User: The target is TsaE, a gammaproteobacterial protein involved in making the tRNA modification threonylcarbamoyladenosine, and the binder is a nanobody.

Target sequence: MKKYLPSTEATEQFGAALWTLLPEKGVIFLQGDLGMGKTTLVRGFLRASGFKGAVKSPTFTLVEEYTLGERKIFHFDLYRLNDPEELEWIGIRDYFEQNCLCFIEWAERGTGFLPQPELIISLTAEGLGRNIRFNTVSHD

Starting nanobody: QVQLVESGGGLVQAGGSLRLSCAASGFTISEAILAWYRQAPGKEREWVAAIFAILNNTKYADSVKGRFTISRDNAKNTVYLQMNSLKPEDTAVYYCYVDDEDEYWGQGTQVTVSA

Which site does the nanobody occupy?

Reply: With each chain numbered sequentially, not by an antibody scheme, the target's site includes helix residues F14, W19, T20 and L21, loop residues L22 and P23, strand residues L119 and F134, and the N-terminal stretch from M1 to K3. The nanobody's CDR2 covers much of this largely hydrophobic surface, flanked by its I33 and W47, while CDR3 meets target K3. All structures and effects on binding here are computed predictions, not measurements.

User: Call the best design so far the incumbent, and compare each variant with it. What happens to affinity when the mutations E31D+L55I are introduced?

Reply: Predicted affinity rises, and this variant becomes the incumbent. Position 31 in CDR1 only grazes target M1 with either acid, and position 55 in CDR2 rests against target L119 as leucine or isoleucine. The contacts don't explain the gain or show which mutation supplies it.

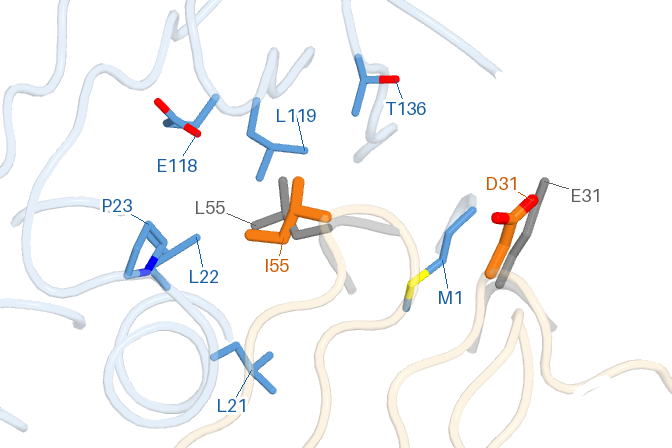
E31D+L55I, with old side chains in gray, new ones in orange, and target residues including M1 and L119 in blue. Dashes in these pictures mark polar contacts in a single prediction; some don't hold up in repeat predictions, and the text doesn't count them.

User: What does A50I+N57I do to affinity?

Reply: It lowers predicted affinity sharply. In CDR2, N57 hydrogen-bonds to the backbone of target L21 and lies against P23, whereas I57 meets target K3 and F14 instead. Binder position 50 stays marginal, but I33, F52 and K59 each lose contact with part of the site, suggesting that the whole nanobody shifts.

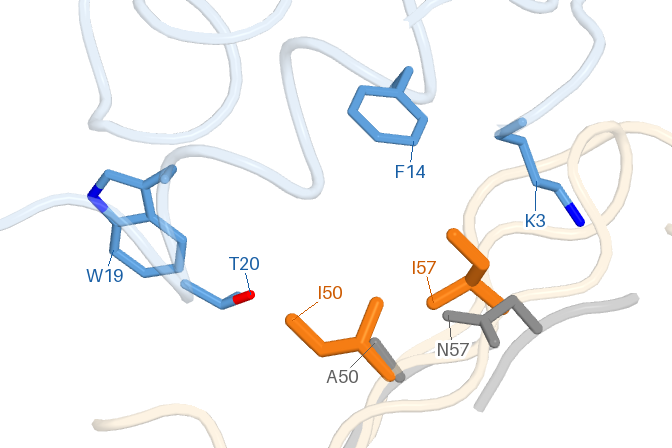
A50I+N57I near target K3, F14 and T20, with the old binder laid onto the new pose.

User: Is binding preserved in the A50K+K59F variant?

Reply: No, predicted binding is greatly reduced, and no reliable pose emerges. The incumbent's K59 hydrogen-bonds to the target backbone at W19 and L22, which a phenylalanine side chain cannot do. A long, charged lysine may also fit poorly where A50 skims target T20 and L21. Either mutation could be responsible.

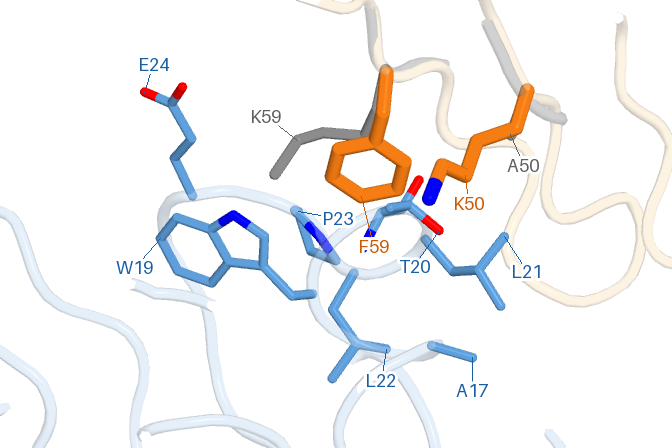
A50K+K59F laid onto the earlier pose, near target W19, T20, L21 and L22.

User: Suppose F52Y+I55Q were present. Would this become a poorer binder?

Reply: Yes, a far poorer one in the prediction, with no dependable placement. In the incumbent's CDR2, F52 nestles among target L21, L22, L119 and F134, and I55 leans on L119. Both mutations bring polar groups to this greasy patch, where they may shed water without finding hydrogen-bond partners.

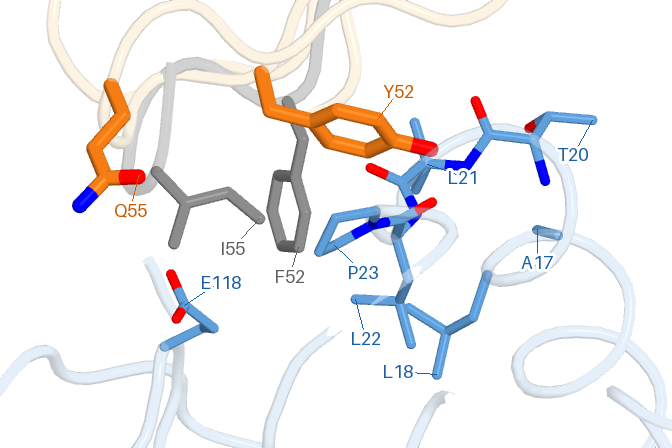
F52Y+I55Q laid onto the earlier pose, near target L21, L22 and P23.

User: Would I54V+N57V help or hurt the interaction?

Reply: It is predicted to hurt. The smaller V54 still contacts target F134, and V57 still contacts target P23, but the hydrogen bond from N57 to the target's L21 backbone is gone. That loss is a plausible cause, though shortening I54 may contribute.

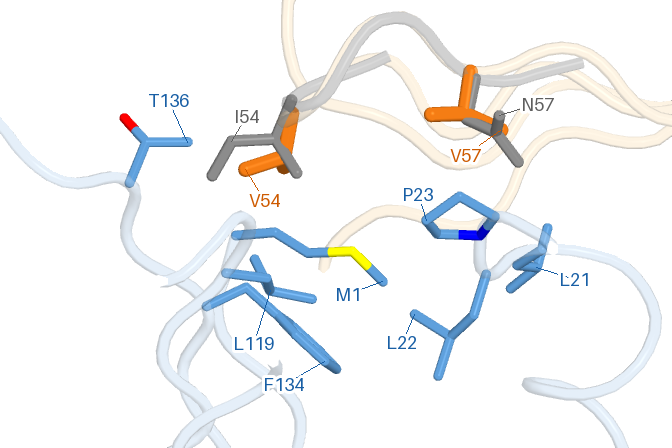
I54V+N57V beside target L21, P23 and F134.

User: What happens to affinity with F52Y+I55L?

Reply: Predicted affinity falls steeply, and the pose is uncertain. Leucine at binder position 55 already sits against target L119 in the starting design, so suspicion falls mainly on the tyrosine. Its hydroxyl probably suits neither the space nor the nonpolar surroundings that F52 occupies.

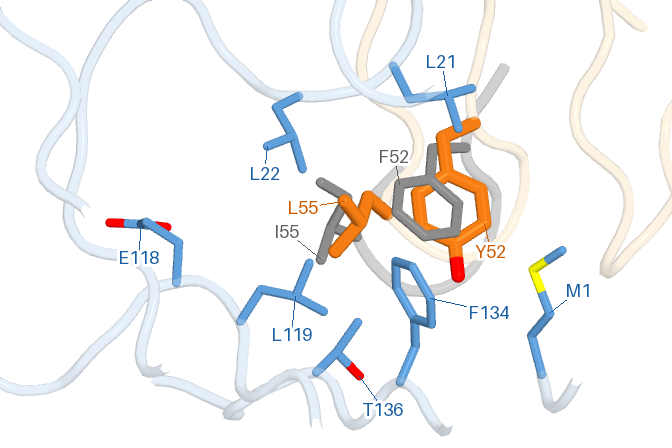
F52Y+I55L beside target L21, L22, L119 and F134.

User: What does I54K+I55F do to affinity?

Reply: It greatly lowers computed affinity, leaving no trustworthy pose. The incumbent's I54 and I55 cover target F134 and L119, respectively. A charge beside the former or a bulky ring beside the latter could spoil that fit, but their effects can't be separated.

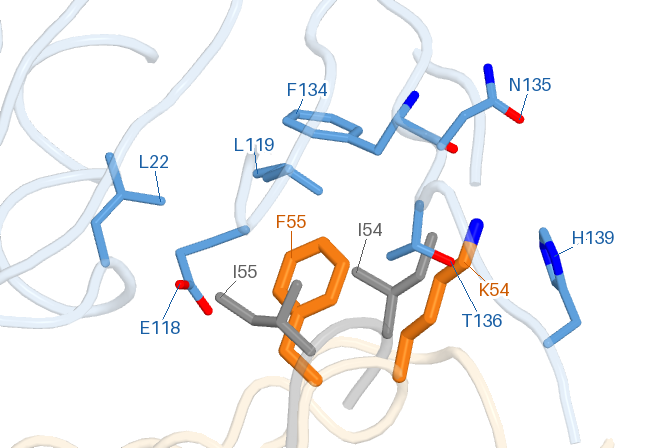
I54K+I55F laid onto the earlier pose, near target L119, F134 and T136.

User: Is binding preserved with D31F+N57M?

Reply: No, it is predicted to be much weaker, with no clear docking position. Methionine cannot reproduce the hydrogen bond that N57 donates to the target's L21 backbone, in keeping with the earlier replacements there. D31 only brushes target M1, although a large ring at that edge could carry its own cost.

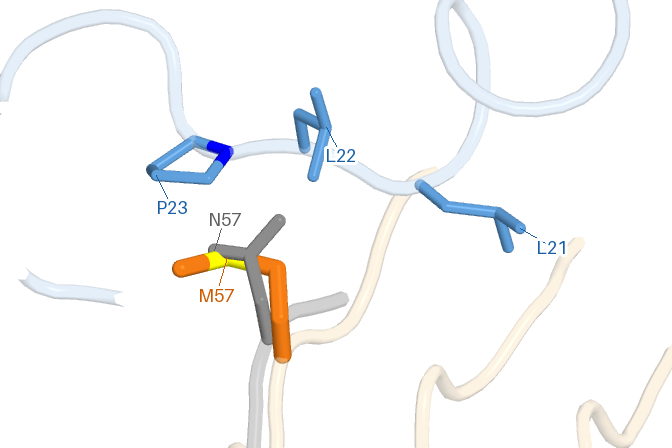
N57M beside target L21, L22 and P23.

User: Suppose D31E+A32G were present. Would the nanobody bind more poorly?

Reply: No, it is expected to bind about as well as before. E31 now hydrogen-bonds to the backbone of target M1, and G32 lightly touches M1 where A32 has no steady contact. These CDR1 additions bring no clear benefit, so the incumbent stays.

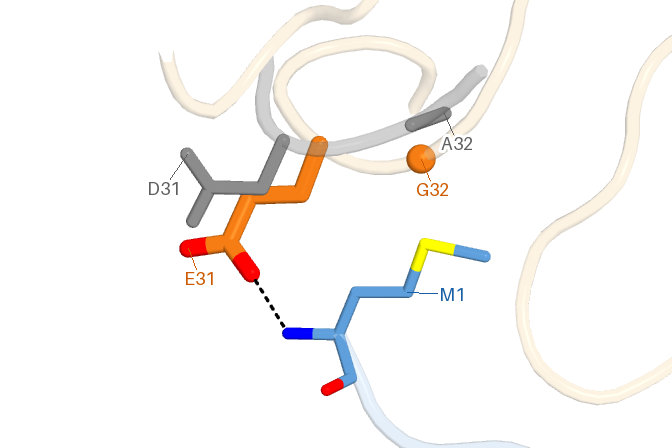
D31E+A32G beside target M1.

User: Would F52L+D100T help or hurt?

Reply: It helps predicted binding, and both mutations join the incumbent. L52 keeps target L21 and F134 while giving up L22 and L119. In CDR3, D100 grazes only target M1, whereas T100 also skims K2 and K3. Elsewhere, binder D31 settles against target M1 and bonds to its backbone, and binder I55 gains target P23. A smaller hydrophobe at 52 may let its neighbors seat better, but neither mutation is tested alone.

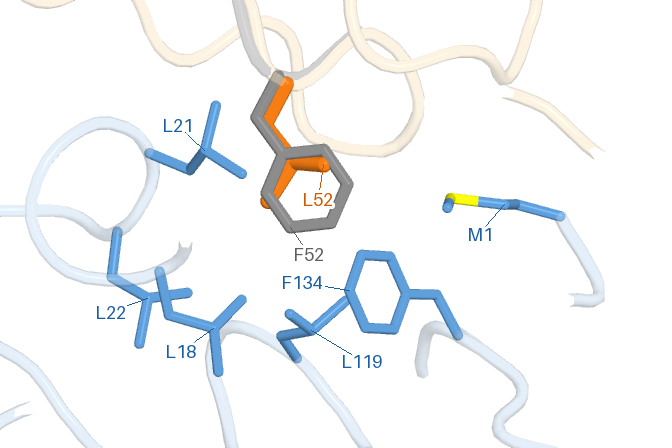
F52L beside target L21, L22, L119 and F134.

User: What happens to affinity when T28S+D99S is introduced?

Reply: Modelled affinity rises, making this the incumbent. The salt bridge from D99 to target K3 becomes a hydrogen bond from S99, and binder T100 gains a backbone hydrogen bond to K3, while binder D31 loses its hold on target M1. The small serine may let CDR3 lie more snugly along that strand. Binder position 28 has no steady contact either way, though an indirect effect is possible.

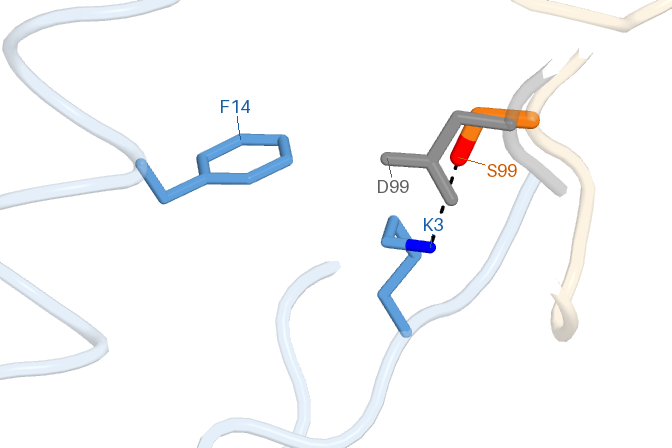
D99S beside target K3 and F14.

User: What does N57R+K59Y do to affinity?

Reply: It lowers predicted affinity drastically, and the pose becomes unreliable. The incumbent's N57 and K59 bond to the target backbone at W19, L21 and L22, where the helix ends. Arginine and tyrosine can donate hydrogen bonds too, so reach and geometry probably matter as well as polarity.

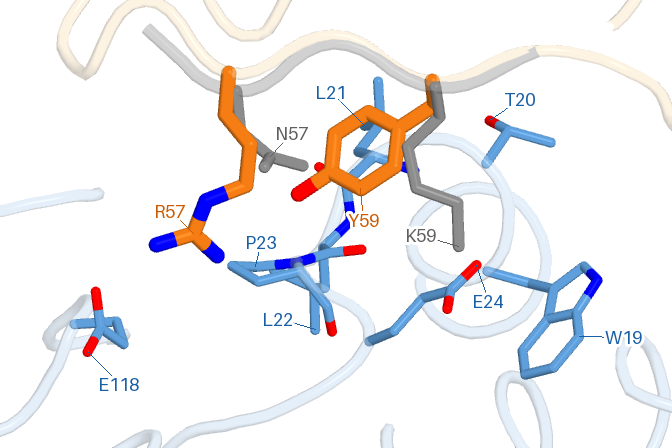
N57R+K59Y laid onto the earlier pose, near target W19, L21, L22 and P23.

User: Is binding preserved in the I54F+E103A variant?

Reply: No, computed binding drops a long way, with no credible pose. In the current incumbent, I54 fits against target F134, N135 and T136, and E103 in CDR3 forms a salt bridge with target K3. Alanine removes that charge pairing, and phenylalanine may be too bulky for its spot. Either could explain the drop.

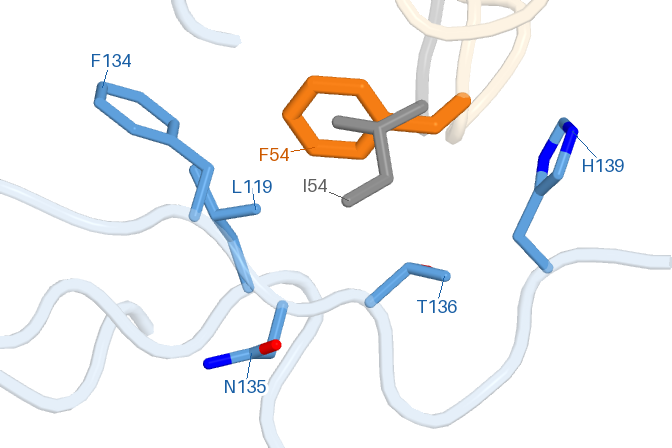
I54F beside target F134, N135 and T136.

User: Suppose K59Y+T100E were present. Would this be a poorer binder?

Reply: Yes, it is predicted to be far poorer, and its placement is unresolved. Tyrosine again replaces the lysine that bonds to the target's W19 and L22 backbone. Although K59 sits near the like charge of target R71, those bonds seem worth any repulsion. Glutamate might also disturb the backbone bond between binder T100 and target K3.

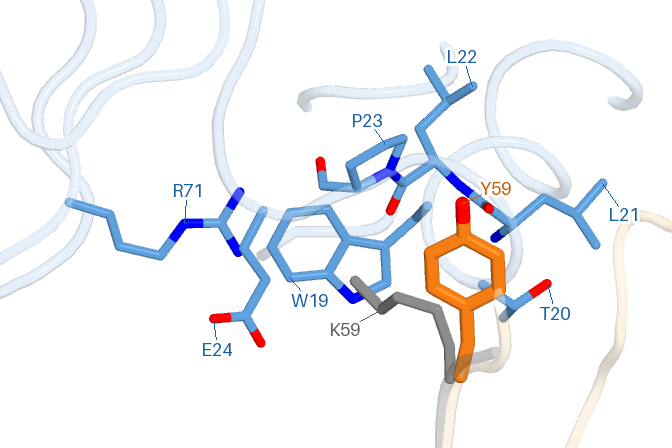
K59Y laid onto the earlier pose, near target W19, L22 and R71.

User: Would I55L+T100D help or hurt?

Reply: It hurts in the prediction. Both mutations restore starting residues. L55 contacts target P23 and L119 just as I55 does, but D100 lacks the backbone hydrogen bond that T100 makes to target K3 and merely brushes the N-terminal stretch. That is the visible loss, though the branching at 55 may matter too.

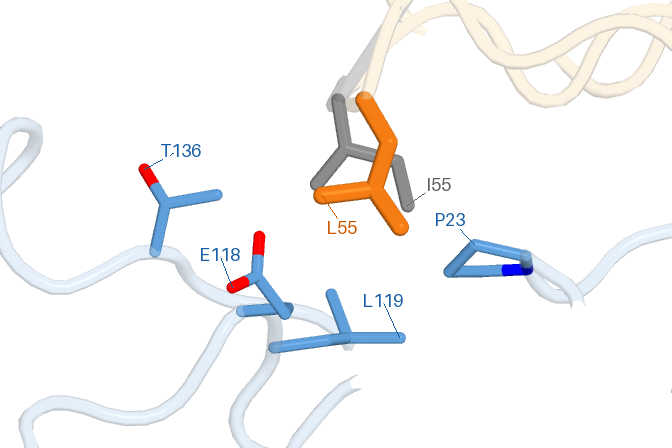
I55L beside target P23 and L119.

User: What happens to affinity with D31Y+I54M?

Reply: Predicted affinity falls. Y31, like D31, hardly reaches target M1, and M54 keeps the isoleucine's contacts with target F134, N135 and T136. However, binder I55 comes away from target L119, so the longer methionine may be nudging CDR2. A role for the tyrosine can't be excluded.

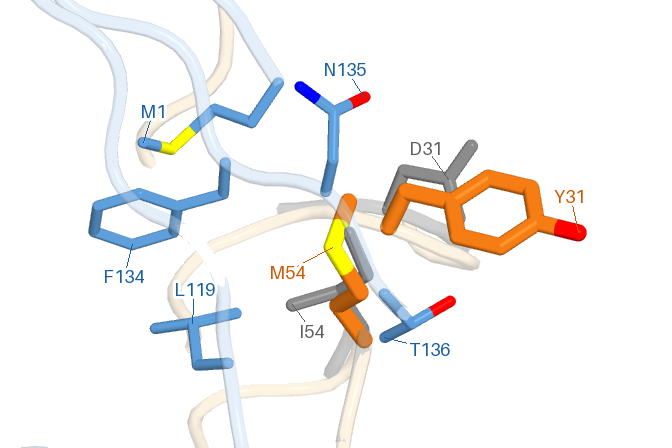
D31Y+I54M beside target M1, L119, F134 and T136.

User: What does S99N+D102T do to affinity?

Reply: It lowers expected affinity. N99 still hydrogen-bonds to target K3, but T102 loses the faint contact that D102 has with it. Binder T100 also loses its backbone bond to K3, and binder I33 leaves target F14. The larger residue at 99 or the missing charge at 102 may alter how CDR3 sits.

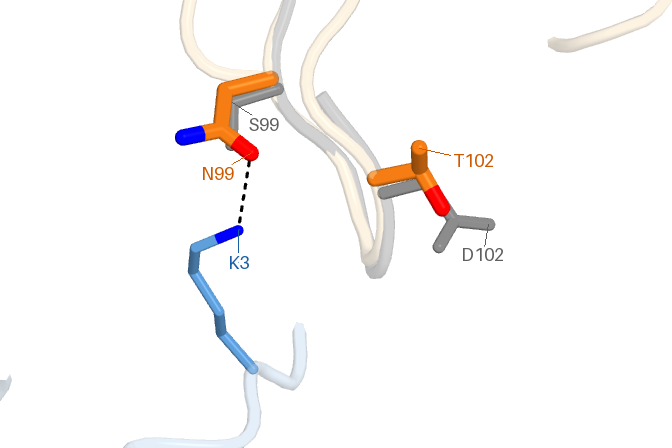
S99N+D102T beside target K3.

User: Is binding preserved with D31L+E103I?

Reply: No, predicted binding is severely reduced, without a convincing pose. D31 has little contact with target M1 to lose, whereas isoleucine cannot replace the salt bridge from E103 to target K3. Both variants lacking E103 fare very badly, which points to that bridge, although each carries another mutation.

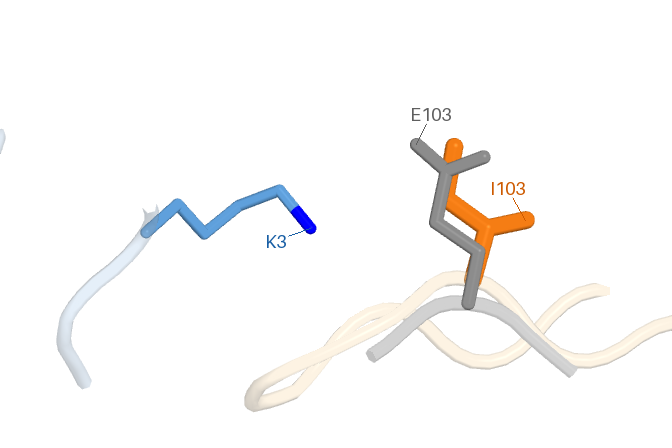
E103I laid onto the earlier pose, near target K3.

User: Which design is best overall?

Reply: The incumbent carrying T28S+E31D+F52L+L55I+D99S+D100T. It is predicted to bind far better than the starting nanobody, and its interface is modelled with confidence.

Final sequence: QVQLVESGGGLVQAGGSLRLSCAASGFSISDAILAWYRQAPGKEREWVAAILAIINNTKYADSVKGRFTISRDNAKNTVYLQMNSLKPEDTAVYYCYVSTEDEYWGQGTQVTVSA

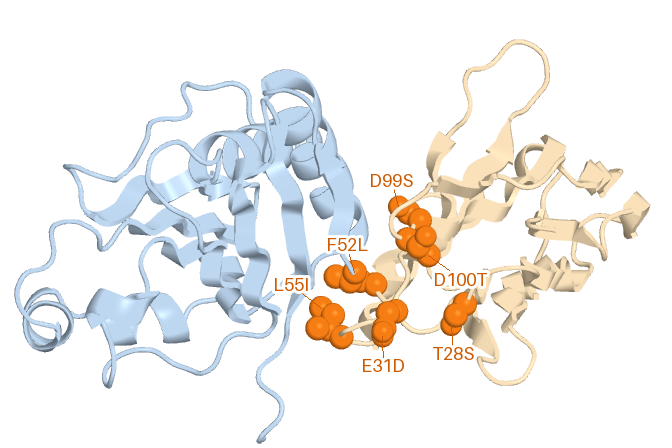
The whole final complex, with the target in pale blue, the binder in pale orange, and side chains that differ from the start as orange spheres.

User: What does this target want from a binder?

Reply: The predictions favor medium-sized, branched hydrophobes in CDR2: L52, I54 and I55 over the patch formed by target L21, P23, L119 and F134. Binder I33 and W47 extend the packing, though neither is varied. Where the target's helix ends, the favored residues are the binder's N57 and K59, whose side chains donate hydrogen bonds to its backbone.

Around target K3, the predictions favor a small polar S99, a backbone hydrogen bond from T100 and an acidic E103, all in CDR3. At the rim, binder position 31 appears to accept either acid.

They argue against tyrosine at binder position 52, larger or charged residues at 54, replacing N57 or K59, and removing the charge at 103. Because the mutations come in pairs, these preferences for individual positions remain inferences.